Client: The target is a bacterial VOC family protein.

Target sequence: MGRPVVHFEIGCRDKAKTGDFFSRLFDWQIQDAGPAGIIDTASGQGIAGHITALGHEPHNYTMFYVEVEDVQASLDKAVELGGAKVVGPIPIPTGTFAWFKDPEGNVIGLVKTNN

Starting minibinder sequence: RLRELVEEFVRKYGEIAAMLVRHLPVATGVDADKDKIMEKALELMEKHNGDLDKFSRDFIAFNQSL

Predicted starting complex, target first:
Amino acid sequence: MGRPVVHFEIGCRDKAKTGDFFSRLFDWQIQDAGPAGIIDTASGQGIAGHITALGHEPHNYTMFYVEVEDVQASLDKAVELGGAKVVGPIPIPTGTFAWFKDPEGNVIGLVKTNN
Amino acid sequence: RLRELVEEFVRKYGEIAAMLVRHLPVATGVDADKDKIMEKALELMEKHNGDLDKFSRDFIAFNQSL
Repeated sequence: MGRPVVHFEIGCRDKAKTGDFFSRLFDWQIQDAGPAGIIDTASGQGIAGHITALGHEPHNYTMFYVEVEDVQASLDKAVELGGAKVVGPIPIPTGTFAWFKDPEGNVIGLVKTNN
Repeated sequence: RLRELVEEFVRKYGEIAAMLVRHLPVATGVDADKDKIMEKALELMEKHNGDLDKFSRDFIAFNQSL
């Protein structure tokens, strides 16, 4: 059975400007939550995400998170298939996450939520 | 001051490590002074010689102590 994409992340330099852009373009509702702008697409479907910035980064990025049953096992398989571990598994209050690179160098997230 | 800290971090540890510094406070729900966040991030990455796993665990603990 395929594993779902459950979250997306936008890294930028100006969180307020980026949030305003997507709110005007797609009618997304973006709530300022301190370190992040929490994205609710307000569509009743799809997935949620967030925007984050430090304020002076030289680059921006987009990435997504795939929900899996066992973060370590998925990381091990990603490496076996020609990818590379970047970080994790790392416990967080809501579960466990990791990052890996696919063979082309794209950074992808893994997550398992607590129950 | 924040710009200098961010530029130094990226120069020393790369863009992916800087992505992680943006991600970890979000993942833990911590909102803190970005200057202090970046000063600590530099300290912890130097302590752990660029090991992202060890950095992340200590950085999370620091953020949660604020």

Consultant: Every structure and binding outcome here is a prediction from a modeled interface, not a measurement.

Client: How would Ile16Glu change the binder's engagement with the target?

Consultant: Predicted engagement stays about the same. Ile16, in binder helix 2, rests against target Val107. Glutamate instead meets target Val86 and forms a salt bridge with Lys101, plausibly trading a hydrophobic contact for a charged one of similar worth. The starting design remains the parent sequence, on which the next mutant is built.

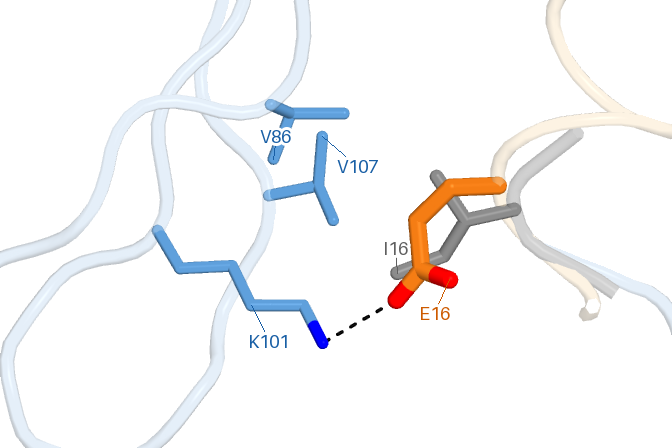
Ile16Glu, with the old side chain in gray, the new one in orange, and target Val86, Lys101 and Val107 in blue. The close-ups each come from a single predicted structure, whose polar contacts are dashed; some don't hold up in repeat predictions, and the text doesn't count them.

Client: Does Arg22Leu leave binding unchanged?

Consultant: No, predicted binding falls sharply. Arg22, in binder helix 2, forms a salt bridge with target Glu57, hydrogen-bonds to Cys12 and Thr52, and lies along Ala53, Leu54 and Tyr61. The mutant cannot be placed reliably, perhaps because leucine lacks both the reach and the charge. Arg22 stays.

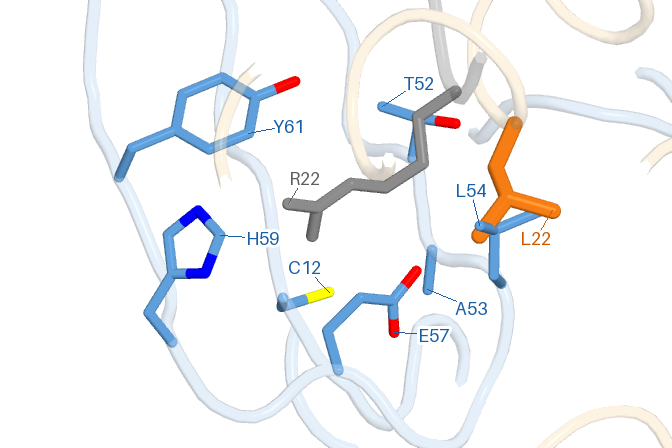
Arg22Leu overlaid on the parent's pose, near target Cys12, Thr52, Glu57 and Tyr61.

Client: Does Arg22Lys render the binder less effective at binding the target?

Consultant: No, it is predicted to be about equally effective. Lysine loses the hydrogen bonds to target Cys12 and Thr52 but keeps the packing and the Glu57 salt bridge. This suggests that a long, positive side chain matters more than those bonds. The parent sequence stands.

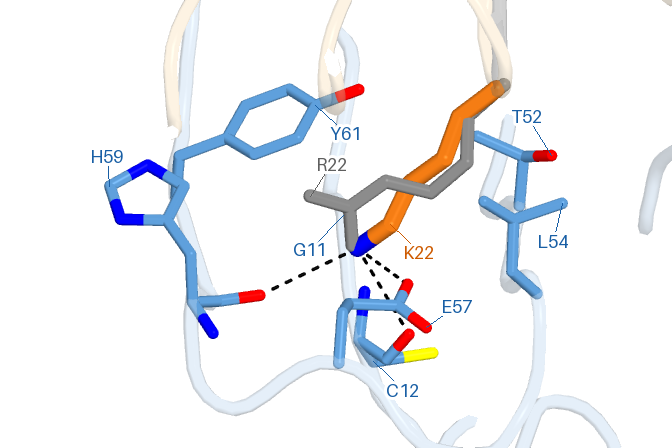
Arg22Lys beside target Cys12, Thr52, Glu57 and Tyr61.

Client: How would Arg22Trp change engagement?

Consultant: It greatly weakens predicted engagement. No dependable binding geometry emerges, so I can only infer that a rigid, uncharged ring is a poor replacement for a flexible chain that pairs with target Glu57. The substitution is dropped.

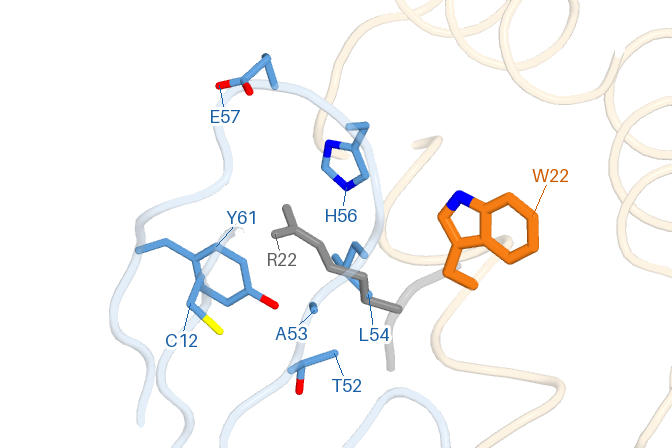
Arg22Trp among target Thr52, Leu54, Glu57 and Tyr61.

Client: Does His23Phe leave binding unchanged?

Consultant: No, predicted binding goes up. His23, in binder helix 2, sits against target Tyr65, Phe97 and Trp99 and hydrogen-bonds to Glu9 and Tyr65. Phenylalanine gives up those bonds but keeps the aromatic neighbors, while binder Asp53 gains contact with target Ile90. A nonpolar ring probably suits this pocket because it costs less to remove from water. His23Phe enters the parent sequence.

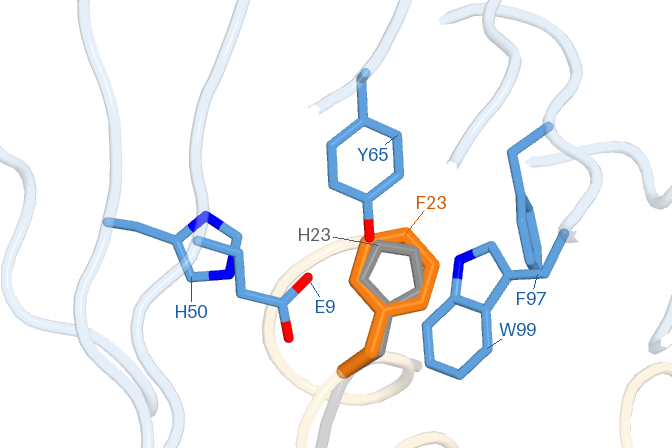
His23Phe with target Glu9, Tyr65, Phe97 and Trp99.

Client: Does Val26Arg + Asp31Gly make the binder less effective?

Consultant: Yes, far less effective in the prediction. Binder Val26, in helix 2, nestles against target Pro35, Ala36 and His50, and binder Asp31, in a loop, touches target Gly34 and Pro35. The mutant has no trustworthy placement. Arginine may crowd the site, or glycine may loosen the loop, but the effects cannot be separated. Neither is kept.

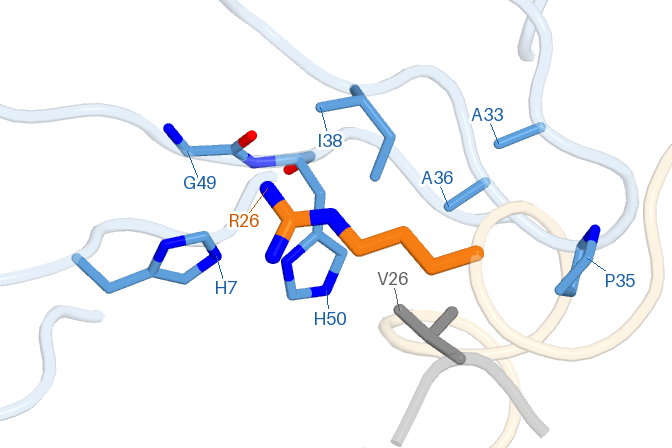
Val26Arg overlaid on the parent's pose, near target Pro35, Ala36 and His50.

Client: With Phe23 in the binder, how would Arg22Lys change engagement?

Consultant: Predicted engagement is again essentially unchanged. Lysine preserves the salt bridge to target Glu57 and most of the packing, while the hydrogen bonds to Cys12, Thr52 and His59 disappear. Those bonds again look dispensable. The parent sequence keeps arginine.

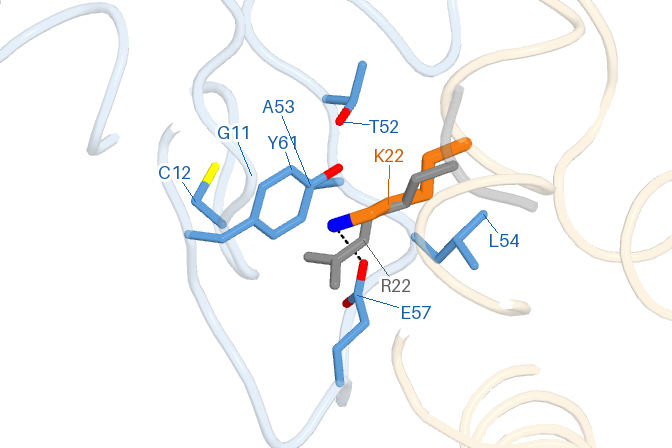
Arg22Lys beside target Gly11, Cys12, Thr52 and Glu57.

Client: Does Glu15Asp + Phe23Tyr leave binding unchanged?

Consultant: Yes, modeled binding is about the same. In binder helix 2, the shorter Asp15 still touches target His59. Binder Tyr23 retains the contacts with target Tyr65, Phe97 and Trp99 and adds His50. The pocket appears to accommodate the extra hydroxyl, but neither substitution is carried forward.

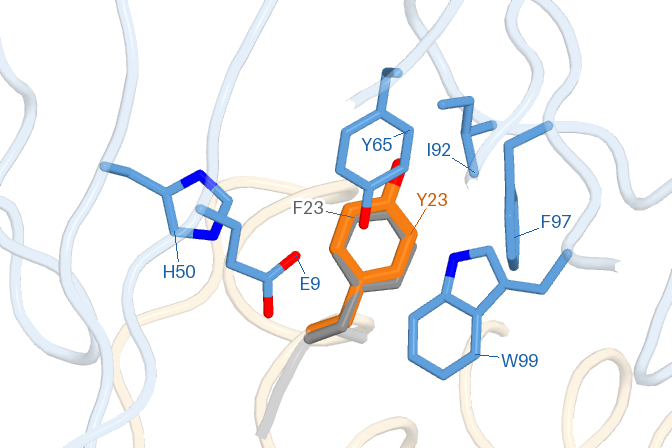
Phe23Tyr among target His50, Tyr65, Phe97 and Trp99.

Client: Does Ile16Val render the binder less effective?

Consultant: No, it is expected to bind about as well. The smaller side chain touches target Trp99 in place of Val107. Together with the glutamate mutant, this suggests that binder position 16 is tolerant. Ile16 stays.

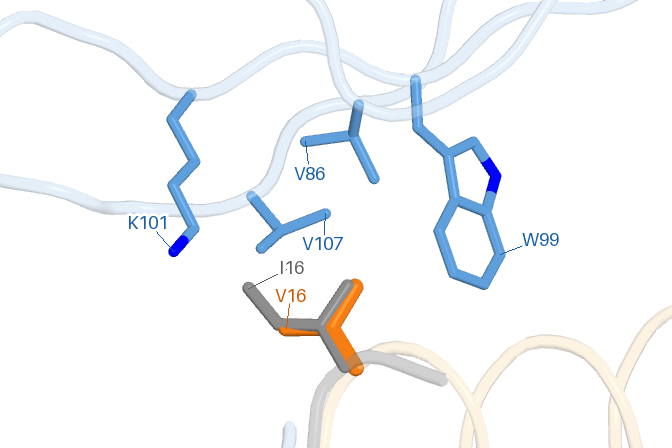
Ile16Val near target Val86, Trp99, Lys101 and Val107.

Client: How would Phe23Gln change engagement?

Consultant: It weakens predicted engagement. Glutamine hydrogen-bonds to target His50 and still touches Trp99, but loses Tyr65 and Phe97. Binder Met19 also loses contact with target Val107. The new polar bond apparently cannot make up for the ring's packing, so Phe23 is retained.

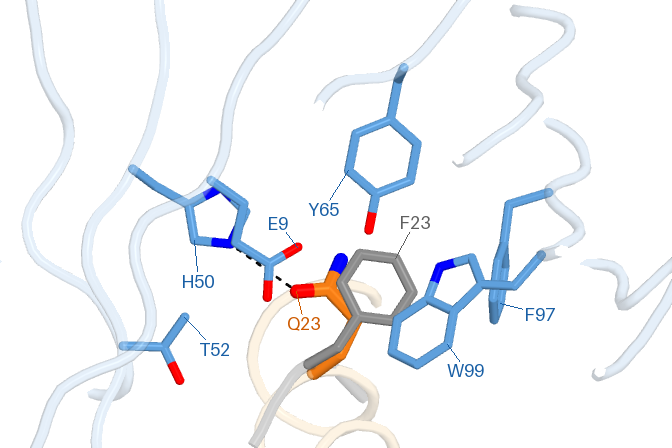
Phe23Gln with target His50, Tyr65, Phe97 and Trp99.

Client: Does Ser56Asn leave binding unchanged?

Consultant: No, computed binding drops steeply. Ser56, in binder helix 4, lies against target Ile90. With asparagine there is no reliable complex to inspect, though a reasonable guess is that the space only fits a small side chain. Serine stays.

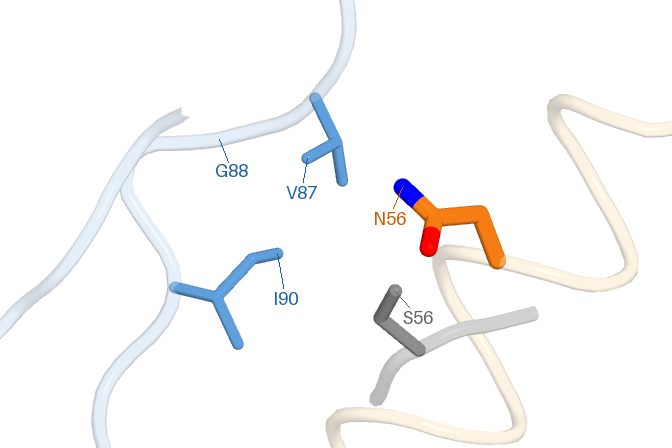
Ser56Asn overlaid on the parent's pose, beside target Val87, Gly88 and Ile90.

Client: Does Gln64Met make the binder less effective?

Consultant: No, it is about equally effective in the model. Gln64, in binder helix 4, only grazes target Pro93, whereas methionine settles against it. That contact may be too peripheral to matter, and the parent sequence is unchanged.

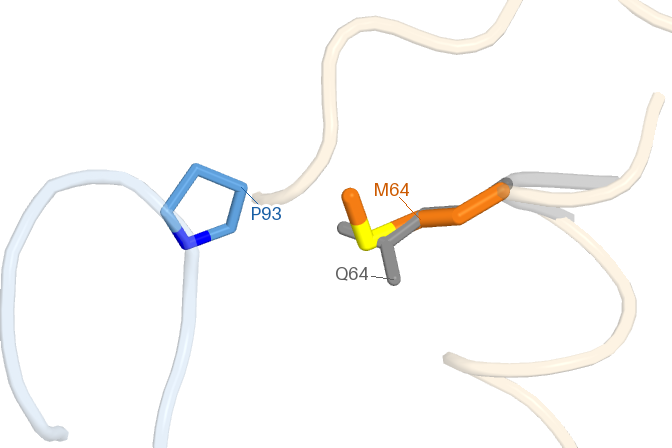
Gln64Met next to target Pro93.

Client: How would Phe23Leu + Asp53Ser change engagement?

Consultant: Predicted engagement becomes much weaker. Binder Phe23 occupies the aromatic pocket, while Asp53, in helix 4, forms a salt bridge with target Lys85, hydrogen-bonds to the Gly88 backbone and touches Ile90. The mutant's position on the target is uncertain. Losing the ring, the charge or both could be responsible, and the pair is discarded.

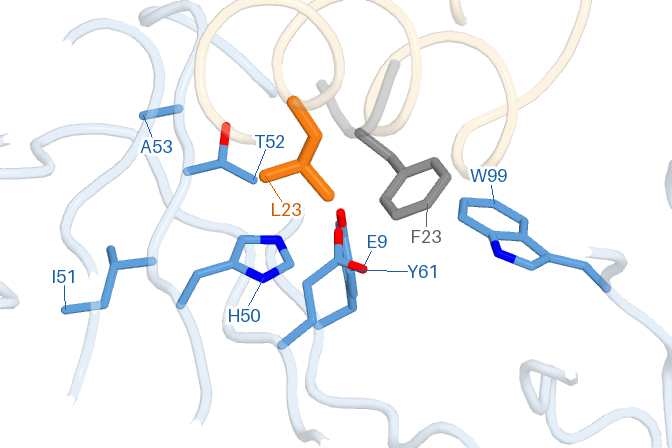
Phe23Leu overlaid on the parent's pose, near target Glu9, His50, Tyr61 and Trp99.

Client: Does Val10Pro + Glu15Tyr leave binding unchanged?

Consultant: No, predicted binding goes down a long way. Binder Val10, in helix 1, contacts target Pro58, and binder Glu15 contacts target His59. No convincing bound arrangement emerges for the mutant. Proline lacks the backbone hydrogen-bond donor that a helix uses and may distort helix 1, but the bulky tyrosine could also contribute. Neither is adopted.

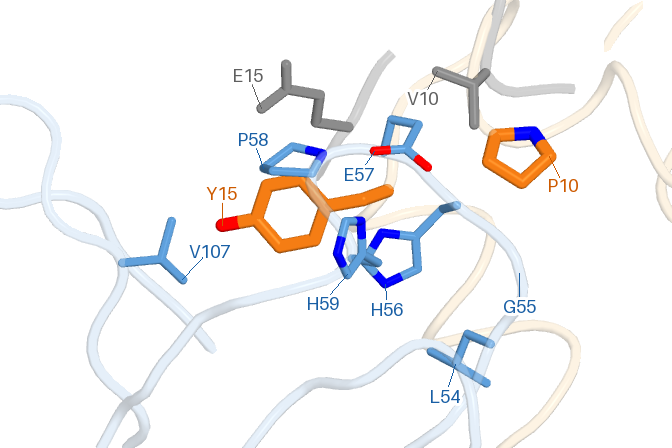
Val10Pro + Glu15Tyr beside target Glu57, Pro58, His59 and Val107.

Client: Does Pro25Ile render the binder less effective?

Consultant: No, it is predicted to be more effective. Both residues touch target Pro35, and some packing is lost elsewhere, including binder Val26 against that same proline, so the contacts do not explain the gain. Replacing proline may let binder helix 2 form more regularly. Pro25Ile joins the parent sequence.

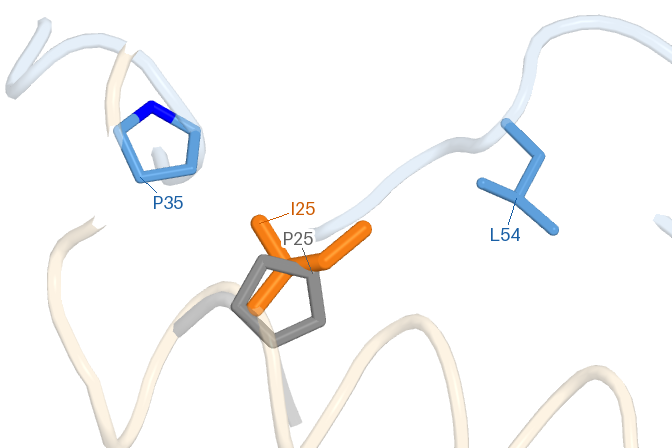
Pro25Ile with target Pro35 and Leu54.

Client: How would Ala18Glu + Arg22Lys change engagement?

Consultant: It strengthens predicted engagement. Ala18, in binder helix 2, only brushes target Leu54. Glutamate hydrogen-bonds to target His59 and lies against Glu57, despite their like charges. In this parent's model, binder Arg22 makes only packing contacts, and lysine keeps them while adding a salt bridge to target Glu57.

Arg22Lys alone is neutral in earlier parents, which hints at a role for Glu18, perhaps with lysine offsetting the repulsion between the acids. However, no mutant isolates Ala18Glu, so the credit goes to the pair. Both enter the parent sequence.

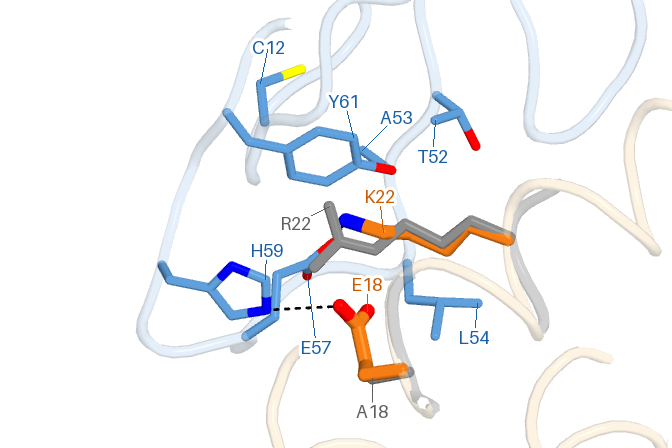
Ala18Glu + Arg22Lys among target Leu54, Glu57, His59 and Tyr61.

Client: Does Val6Ile + Asp35Glu leave binding unchanged?

Consultant: Yes, predicted binding is about level. In binder helix 1, isoleucine keeps valine's contacts with target Leu54 and Glu57 and also reaches His56, with no evident benefit. Binder position 35, in helix 3, makes no consistent target contact with either acid. Neither substitution is kept.

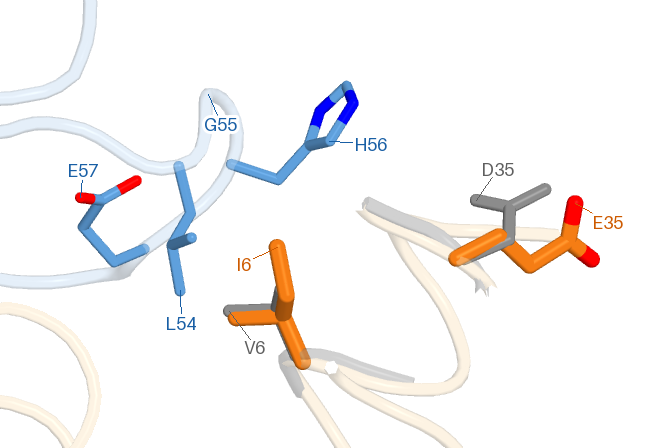
Val6Ile + Asp35Glu, shown with target Leu54, Gly55, His56 and Glu57.

Client: Which design comes out best overall?

Consultant: It is the one carrying Ala18Glu + Arg22Lys + His23Phe + Pro25Ile, all in helix 2. It is predicted to bind far better than the starting design, and its interface is modeled with confidence.

Final sequence: RLRELVEEFVRKYGEIAEMLVKFLIVATGVDADKDKIMEKALELMEKHNGDLDKFSRDFIAFNQSL

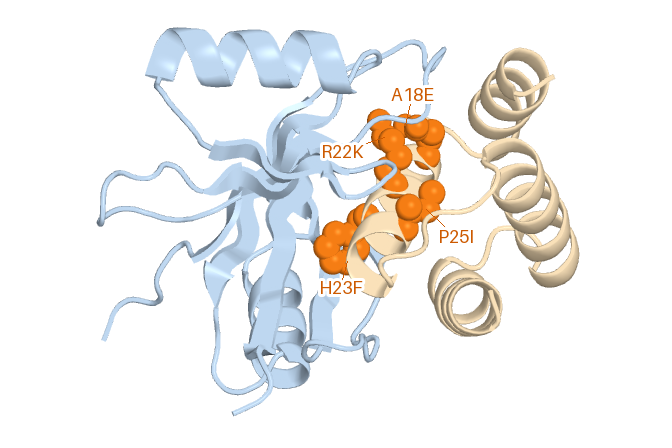
The final complex, with the target in pale blue, the binder in pale orange, and side chains that differ from the start as orange spheres.

Client: What does this target want from a binder?

Consultant: The predictions favor an interface centered on binder helix 2. Position 23 does best with an aromatic ring against target Tyr65, Phe97 and Trp99: phenylalanine beats histidine and glutamine, and tyrosine appears acceptable. Position 22 calls for lysine or arginine near target Glu57, and lysine does well together with a Glu18 that reaches target His59. At binder position 25, isoleucine is preferred to proline. Binder Met19, Leu20 and Leu24 add hydrophobic packing on the target's aromatic residues, although no mutant tests them.

On the flanks, the favored design keeps a small Ser56 against target Ile90, an acidic Asp53 by target Lys85, and a compact Val26 by target Ala36 and His50. The evidence for Asp53 and Val26 comes only from paired substitutions. Binder positions 16 and 64 look more forgiving.

The predictions argue against uncharged hydrophobic residues at binder position 22, glutamine in place of the ring at 23, and a larger residue such as asparagine at 56. More tentatively, they also discourage proline within the helices that meet the target.